The target is a polymerase nucleotidyl transferase domain-containing protein from Chlamydiota, and the sequence shown may be a single domain of it.

Target sequence: MLLKSASKILKQHKEELAEQGGRSLAIFGSVARNESTSKSDVDILIDFDSKRGVFAFVGLKSYLENLLDCNIDLVTKDALHPALKSKILCEAENVF

The starting design, a 72-residue minibinder: MSEEEILERIDKYLFKIIQIMQSIITELREMIKESDEDDEKLVKVLEKLETLNKKLFRIAKILAELEEEEEQ

Backbone model:
Amino acid sequence: MLLKSASKILKQHKEELAEQGGRSLAIFGSVARNESTSKSDVDILIDFDSKRGVFAFVGLKSYLENLLDCNIDLVTKDALHPALKSKILCEAENVF
Amino acid sequence: MSEEEILERIDKYLFKIIQIMQSIITELREMIKESDEDDEKLVKVLEKLETLNKKLFRIAKILAELEEEEEQ
């Protein structure tokens, strides 16, 4: 999946993603570097409302996989230590 | 503890475990990409962690489905 296509689809569904706890979203990894293959996962860094819990998080992951018709590697910002997060955000495509 | 409190604790611990696993996997992927060396040991460790991560998400999905059924 191309970066522009993924970003466009995600922007079009911003309200649905926000309702499921996604406060902000960025694409990183091979898709953001234009190095993806047809088998590549789409790596997404998300600011997720942690009060919703893991069950909601898994539901959001499934929603994104159906929306983009590909495997999603959904990573919360809180999961990354600051240096790694800064590196990823510097190279990521911010969607919203 | 009530059953609801137990489920909330399981949710929180499982989420934390998944977040820790995501941090480890992401860091290893970056280390492998930045290395010009053929690091077969790191790749094998990454593959095992990715397998464990898939199992963690499957457990979370099963529990989520069970929780929905009990709330009916």

The site includes a helical stretch of the target bearing V54, F55, F57 and V58, strand residues F48 and D73 to T76, and the neighboring A79, L80, H81, L84 and K87. The binder faces it with helices 1 and 2. All structures and outcomes here are computed, with each verdict resting on a predicted interface and none on an experiment.

Each step modifies the current lead, initially the starting design, and is compared with it. Substitutions are always in the binder and are carried forward only when they improve on the lead.

## Step 1: Q19->G and K33->L

In helix 1, Q19 hydrogen-bonds to target T76 and touches target A79, while K33 lies against the like-charged target R33. Replacing both gives a predicted loss. L33 keeps its contact without the repulsion, but G19 only grazes target A79. The missing hydrogen bond and glycine's weak helix propensity may be responsible, although the two effects are not separated.

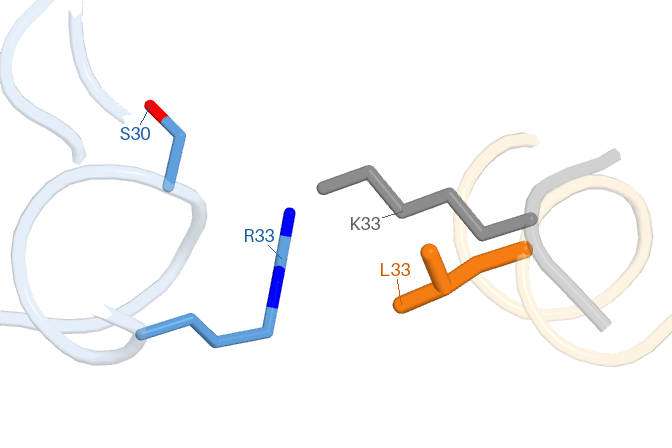
K33->L near target S30 and R33, with the old side chain in gray, the new one in orange and target residues in blue. Only one of the repeated predictions is pictured each time, with dashes for its possible hydrogen bonds; the description keeps to bonds found in a majority of the models.

## Step 2: L14->M and A64->P

L14 in helix 1 rests on target V54, and A64 in helix 2 on target F55. The doubly substituted design underperforms in silico. Both contacts persist, so they do not explain the result. Proline lacks the backbone NH that a helix needs, which makes strain in helix 2 a plausible cause.

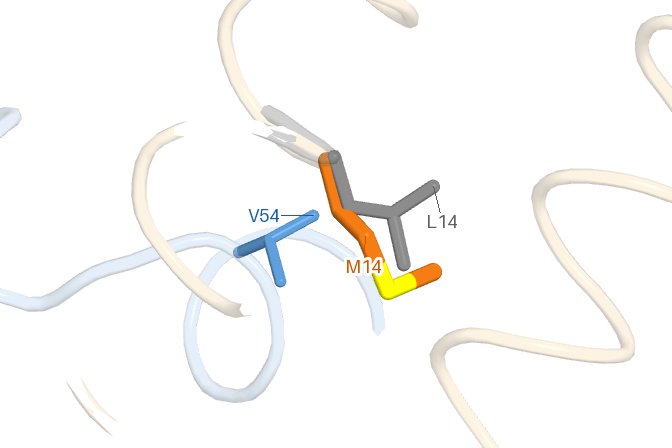
L14->M beside target V54.

## Step 3: L14->G and T26->S

Two helix 1 side chains shrink: L14, which contacts target V54, and T26, which contacts target L80 and L84. Predicted affinity increases, and this design becomes the current lead.

G14 and S26 themselves make only marginal contact. However, binder D11 trades its packing against target V54 for additional hydrogen bonds to the backbone of target V54 and F55, and binder I18 reaches target F57. Less bulk may let the helix settle more favorably, though neither substitution can be credited alone.

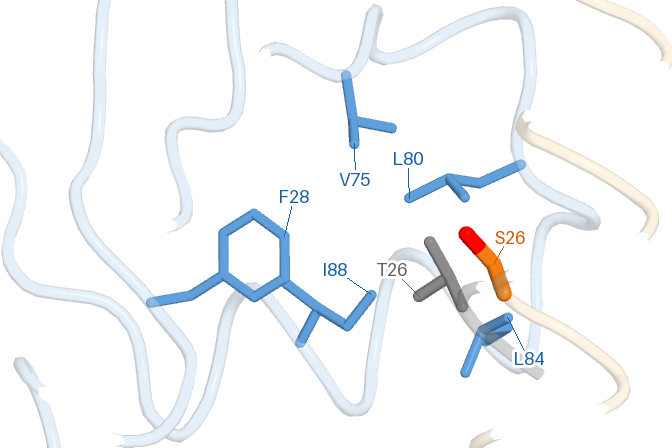
T26->S among target F28, V75, L80, L84 and I88.

## Step 4: S23->K

S23 in helix 1 forms a hydrogen bond with the backbone of target A79. With lysine here, the design is less likely to bind, by the model. K23 merely leans on that alanine, and the salt bridge from binder E30 to target K87 disappears. A short hydroxyl side chain seems better suited to this close approach.

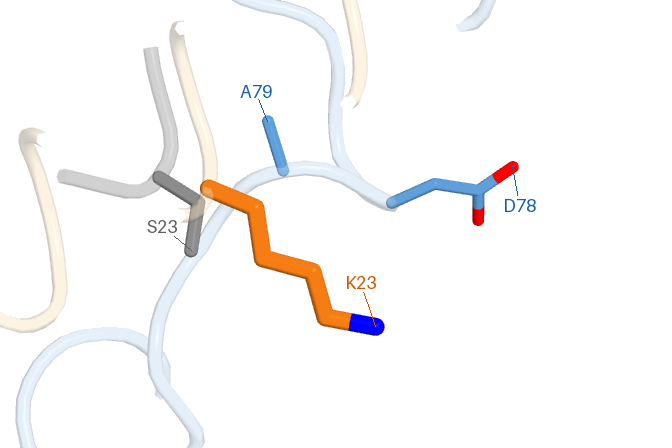
S23->K next to target D78 and A79.

## Step 5: G14->M and F15->Y

G14 skims target V54, while F15 sits among target F48, S50, G53, V54, F57 and T76. Predicted affinity is essentially unchanged, so the lead stays. M14 makes fuller contact with target V54, and Y15 retains the pocket except for target T76. Binder I18 loses target F57 and binder Q22 loses a hydrogen bond to target T76, so gains and losses may cancel.

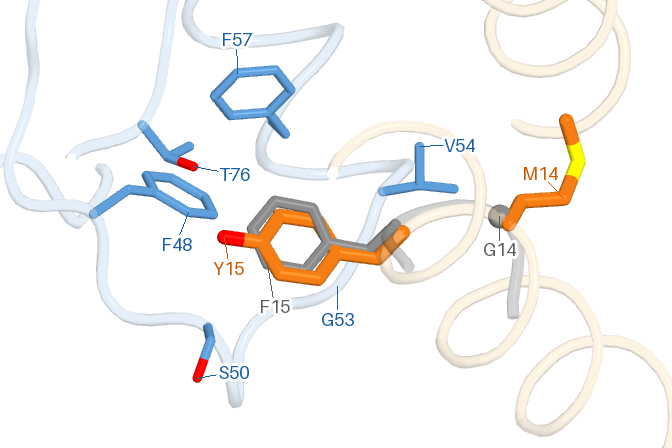
F15->Y and G14->M with target F48, S50, G53, V54, F57 and T76.

## Step 6: F15->W

Tryptophan puts a larger ring where F15 occupies the mostly nonpolar pocket around target F48, V54 and F57. The result is a predicted loss. W15 touches the same residues, but the distant salt bridge between binder E30 and target K87 is gone. The indole may be too bulky to fit without shifting the helix.

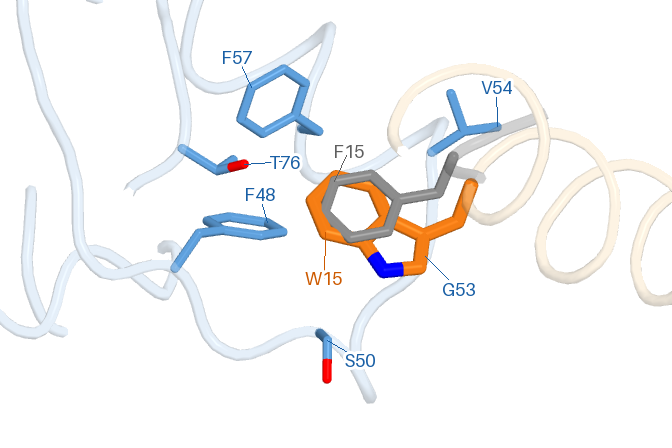
F15->W among target F48, S50, G53, V54, F57 and T76.

## Step 7: R29->Q

In the current lead, R29 of helix 1 forms a salt bridge with target D73. The glutamine variant underperforms in silico. Q29 only brushes target L84, and binder Q19 loses its hydrogen bond to target T76. A shorter, neutral side chain probably cannot replace arginine at this acidic edge of the site.

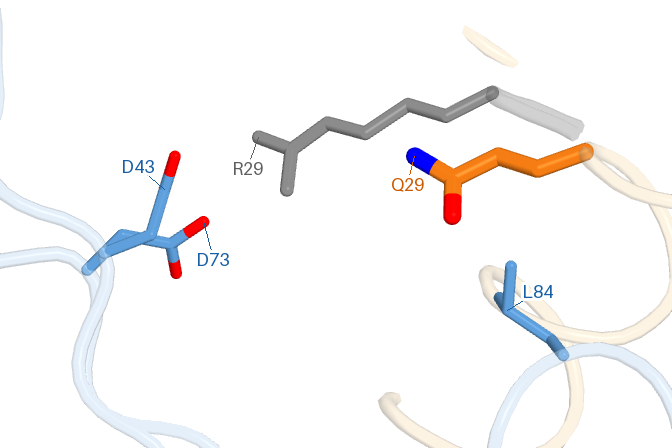
R29->Q with target D43, D73 and L84.

## Step 8: Q22->F

Q22, midway along helix 1, hydrogen-bonds to the backbone of target L74 and T76 and to the T76 side chain, and also contacts target V75 and A79. Predicted affinity decreases with phenylalanine. F22 preserves the nonpolar contacts but cannot make the hydrogen bonds, likely leaving polar groups on the target strand without partners.

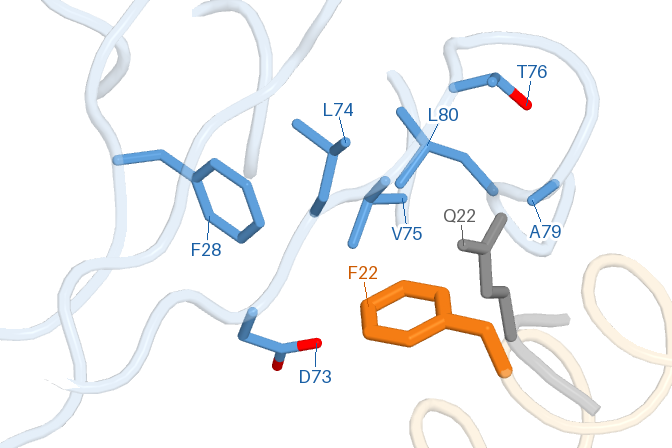
Q22->F with target L74, V75, T76, A79 and their neighbors.

## Step 9: Q22->E and E34->K

The amide of Q22, bonded to target L74 and T76, becomes an acid, and E34, which pairs with target K87, becomes a base. A large predicted loss follows. E22 has only faint contact with the strand, and K34 has no stable partner. Glutamate cannot donate hydrogen bonds as glutamine does, and lysine would repel target K87, so both substitutions may contribute.

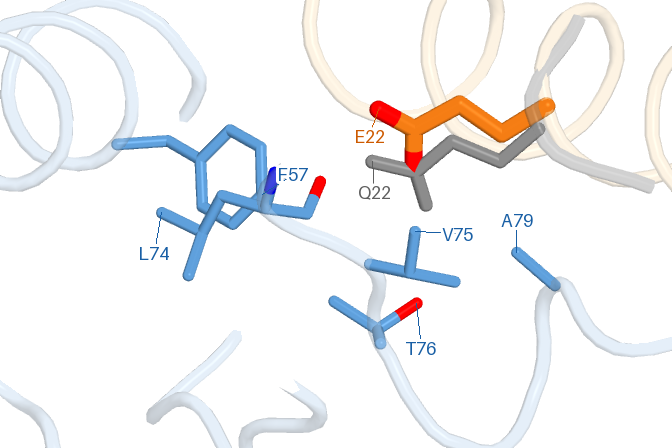
Q22->E near target F57, L74, V75, T76 and A79.

## Step 10: A60->Q and L63->D

On helix 2, A60 touches target V54 and L63 lies against target F55. After both substitutions the design is far less likely to bind, by the model. The complex cannot be placed reliably, so the new contacts are unknown. A larger polar group and a negative charge are presumably poor matches for this hydrophobic ridge.

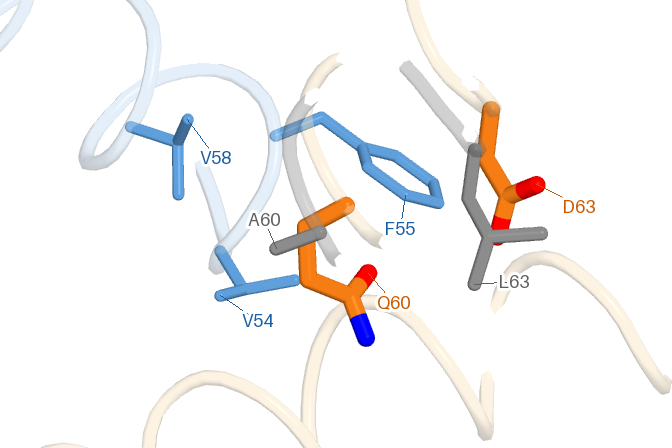
A60->Q and L63->D with target V54, F55 and V58.

## Step 11: E30->Y

E30 in helix 1 contacts target L84 and forms a salt bridge with target K87. The tyrosine variant performs about as well as the lead in silico and is not retained. Y30 spreads over target H81, A83 and L84, and binder S26 gains a hydrogen bond to the backbone of target H81. These additions may offset the lost salt bridge and the lost bond from binder S23 to target A79.

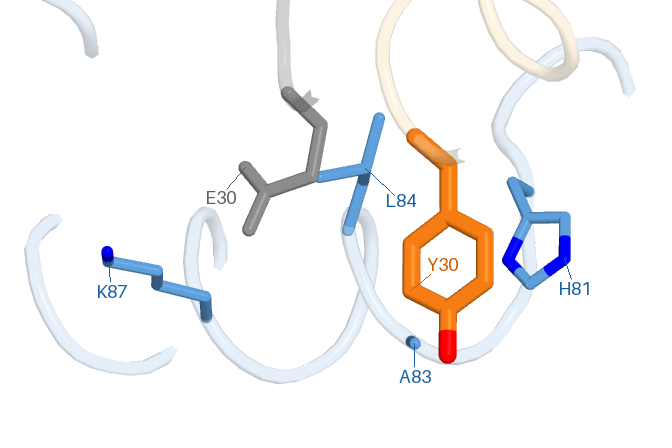
E30->Y beside target H81, A83, L84 and K87.

## Step 12: D11->I and E27->T

In helix 1, D11 hydrogen-bonds to the backbone of target V54 and F55, whereas E27 only lightly touches target H81 and L84. Predicted affinity decreases sharply, and no dependable binding arrangement emerges. Aspartate is well suited to capping exposed backbone NH groups at the start of a helix, which isoleucine cannot do. D11->I is therefore the likelier cause, though it is not tested alone.

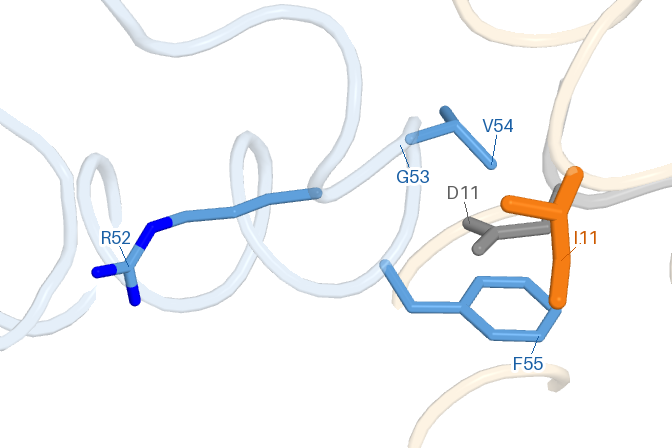
D11->I with target R52, G53, V54 and F55.

## Step 13: K33->G

Glycine removes the K33 side chain, whose positive charge sits close to target R33. The design underperforms in silico. G33 makes no lasting contact, binder S23 loses its hydrogen bond to target A79, and binder E30 leaves target L84. Any relief of repulsion may be outweighed by a more flexible helix and these rearrangements.

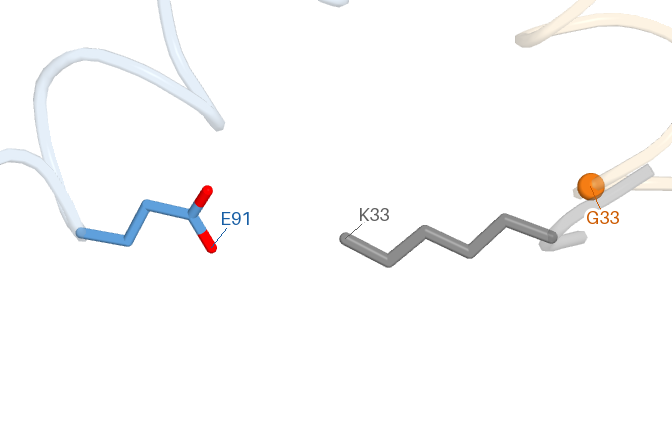
K33->G in the vicinity of target E91.

## Step 14: E34->A and L63->T

E34 is salt-bridged to target K87, and L63 rests against target F55. Together the substitutions produce a predicted loss. A34 no longer engages the target, while T63 still reaches the aromatic ring. The missing charge pair, the smaller hydrophobic surface of threonine, or both could account for it.

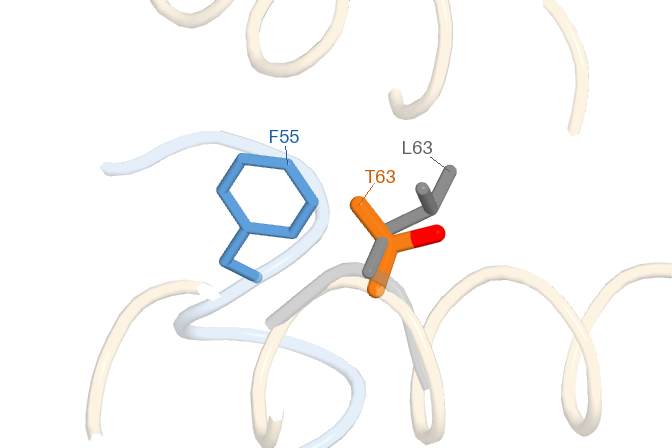
L63->T beside target F55.

## Step 15: L7->V

L7, early in helix 1, makes glancing contact with target F55. Valine leaves predicted affinity roughly level, and the lead is unchanged. V7 sits more firmly against that ring, but binder E67 loses it and binder F15 loses target S50. This peripheral position appears to tolerate either aliphatic side chain.

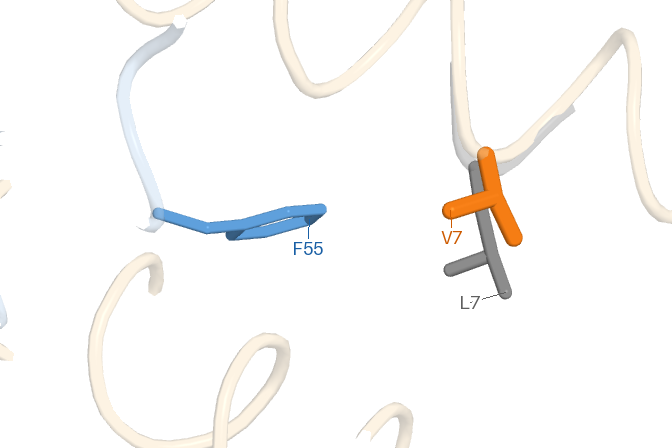
L7->V beside target F55.

## Step 16: F15->M and I18->L

F15 fills the pocket around target F48, V54 and F57, and nearby I18 also contacts target F57. The new design is about as likely to bind as the lead, by the model, and is not carried forward. M15 keeps the pocket contacts apart from target T76, and L18 keeps target F57. At least in this pairing, hydrophobic bulk seems sufficient without an aromatic ring.

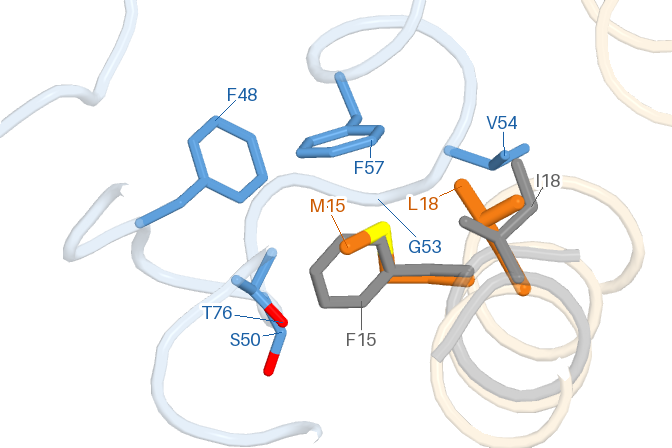
F15->M and I18->L with target F48, S50, G53, V54, F57 and T76.

## Step 17: F15->G

Glycine replaces F15, the side chain that spans the pocket from target F48 to target F57 and T76. The predicted loss is large. G15 retains just a trace of contact with target V54, and binder Q19 and Q22 lose hydrogen bonds to target T76. Filling this pocket probably both buries nonpolar surface and positions the polar residues farther along the helix.

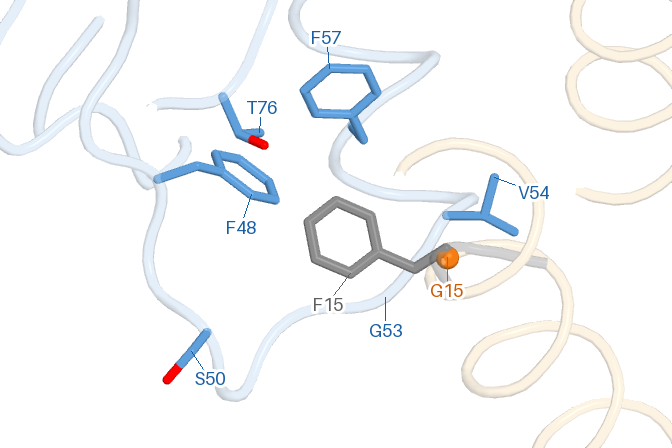
F15->G among target F48, S50, G53, V54, F57 and T76.

## Step 18: F57->L

The binder's own F57, in helix 2, lies against target F57, V58 and K61. The leucine variant outperforms the lead in silico and replaces it. L57 keeps those partners, while binder A60 gains target V58 and binder K33 forms a salt bridge with target E91. The smaller side chain may allow a closer fit while preserving hydrophobic contact.

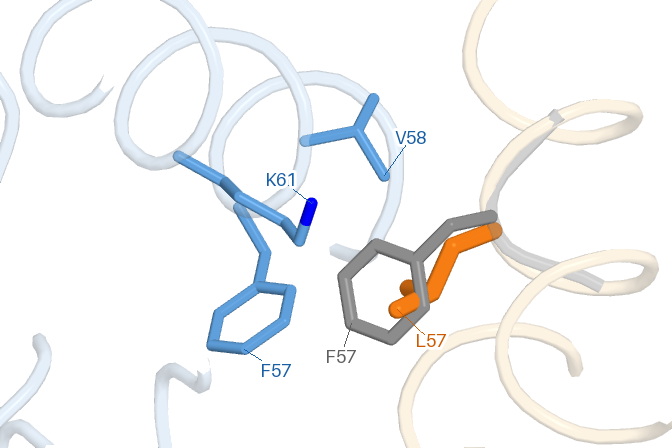
Binder F57->L against target F57, V58 and K61.

## Step 19: S23->K and S26->W

S23 hydrogen-bonds to the backbone of target A79, and S26 sits loosely beside target V75, L80 and L84. There is no clear predicted gain or loss, and the lead stands.

W26 contacts all of these neighbors of S26 and reaches target F28, while K23 again rests on target A79. The bond from binder Q19 to target T76 and the bridge from binder K33 to target E91 are lost. Since S23->K alone is unfavorable in step 4, tryptophan may be compensating, although that comparison uses an earlier lead.

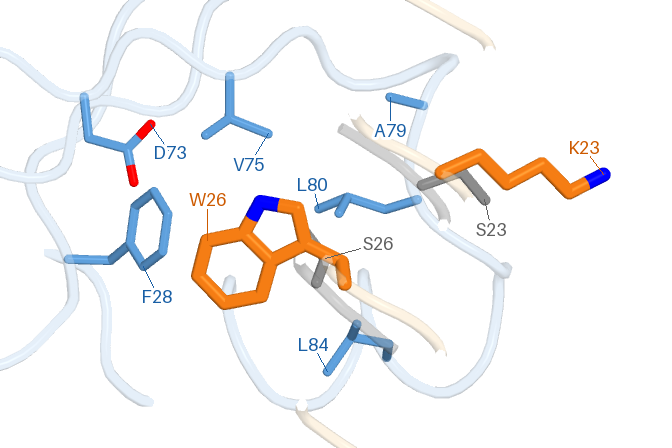
S26->W and S23->K with target F28, D73, V75, A79, L80 and L84.

## The final design

The best design overall is the lead from step 18, carrying L14->G, T26->S and F57->L. Its interface is predicted with confidence, and it far outperforms the starting design in silico.

Final sequence: MSEEEILERIDKYGFKIIQIMQSIISELREMIKESDEDDEKLVKVLEKLETLNKKLLRIAKILAELEEEEEQ

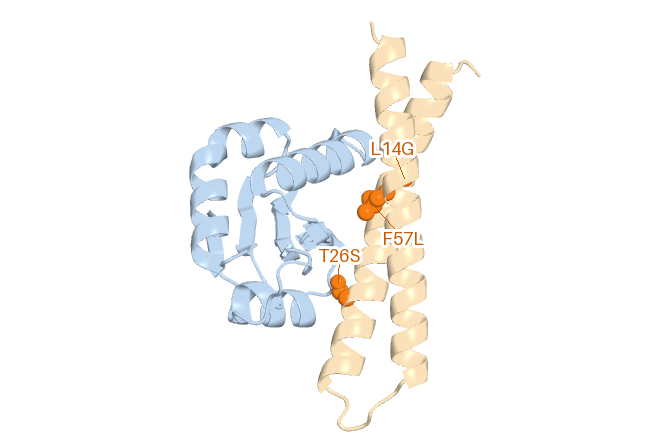
The whole final complex, with the target in pale blue, the binder in pale orange and the side chains that differ from the start as orange spheres.

## What the target wants from a binder

The predictions favor a substantial hydrophobic side chain at binder position 15, in the pocket formed by target F48, G53, V54 and F57. Phenylalanine suits it, and tyrosine and methionine are tolerated within paired substitutions. Tryptophan fares worse and glycine far worse. Helix 2 is best left presenting modest nonpolar side chains to target V54, F55, F57 and V58: leucine in preference to phenylalanine at binder position 57, along with A60, L63 and A64.

Around this core, the predictions favor specific polar partners. Binder D11 meets the backbone of target V54 and F55, binder Q19 and Q22 engage the target strand around T76, and binder S23 bonds to target A79. Binder R29 pairs with target D73, K33 with target E91, and E34 with target K87. Evidence for D11, Q19 and E34 comes only from paired substitutions. Binder positions 7 and 30 are more permissive, and small residues at 14 and 26 are favored together, although larger ones are tolerated in some combinations.

The modelled losses argue against emptying or overfilling the position 15 pocket and against removing the hydrogen-bond donor at position 22 or the positive charge at position 29. Less directly, they also argue against polar or charged groups facing target V54 and F55 from helix 2, and against proline within that helix.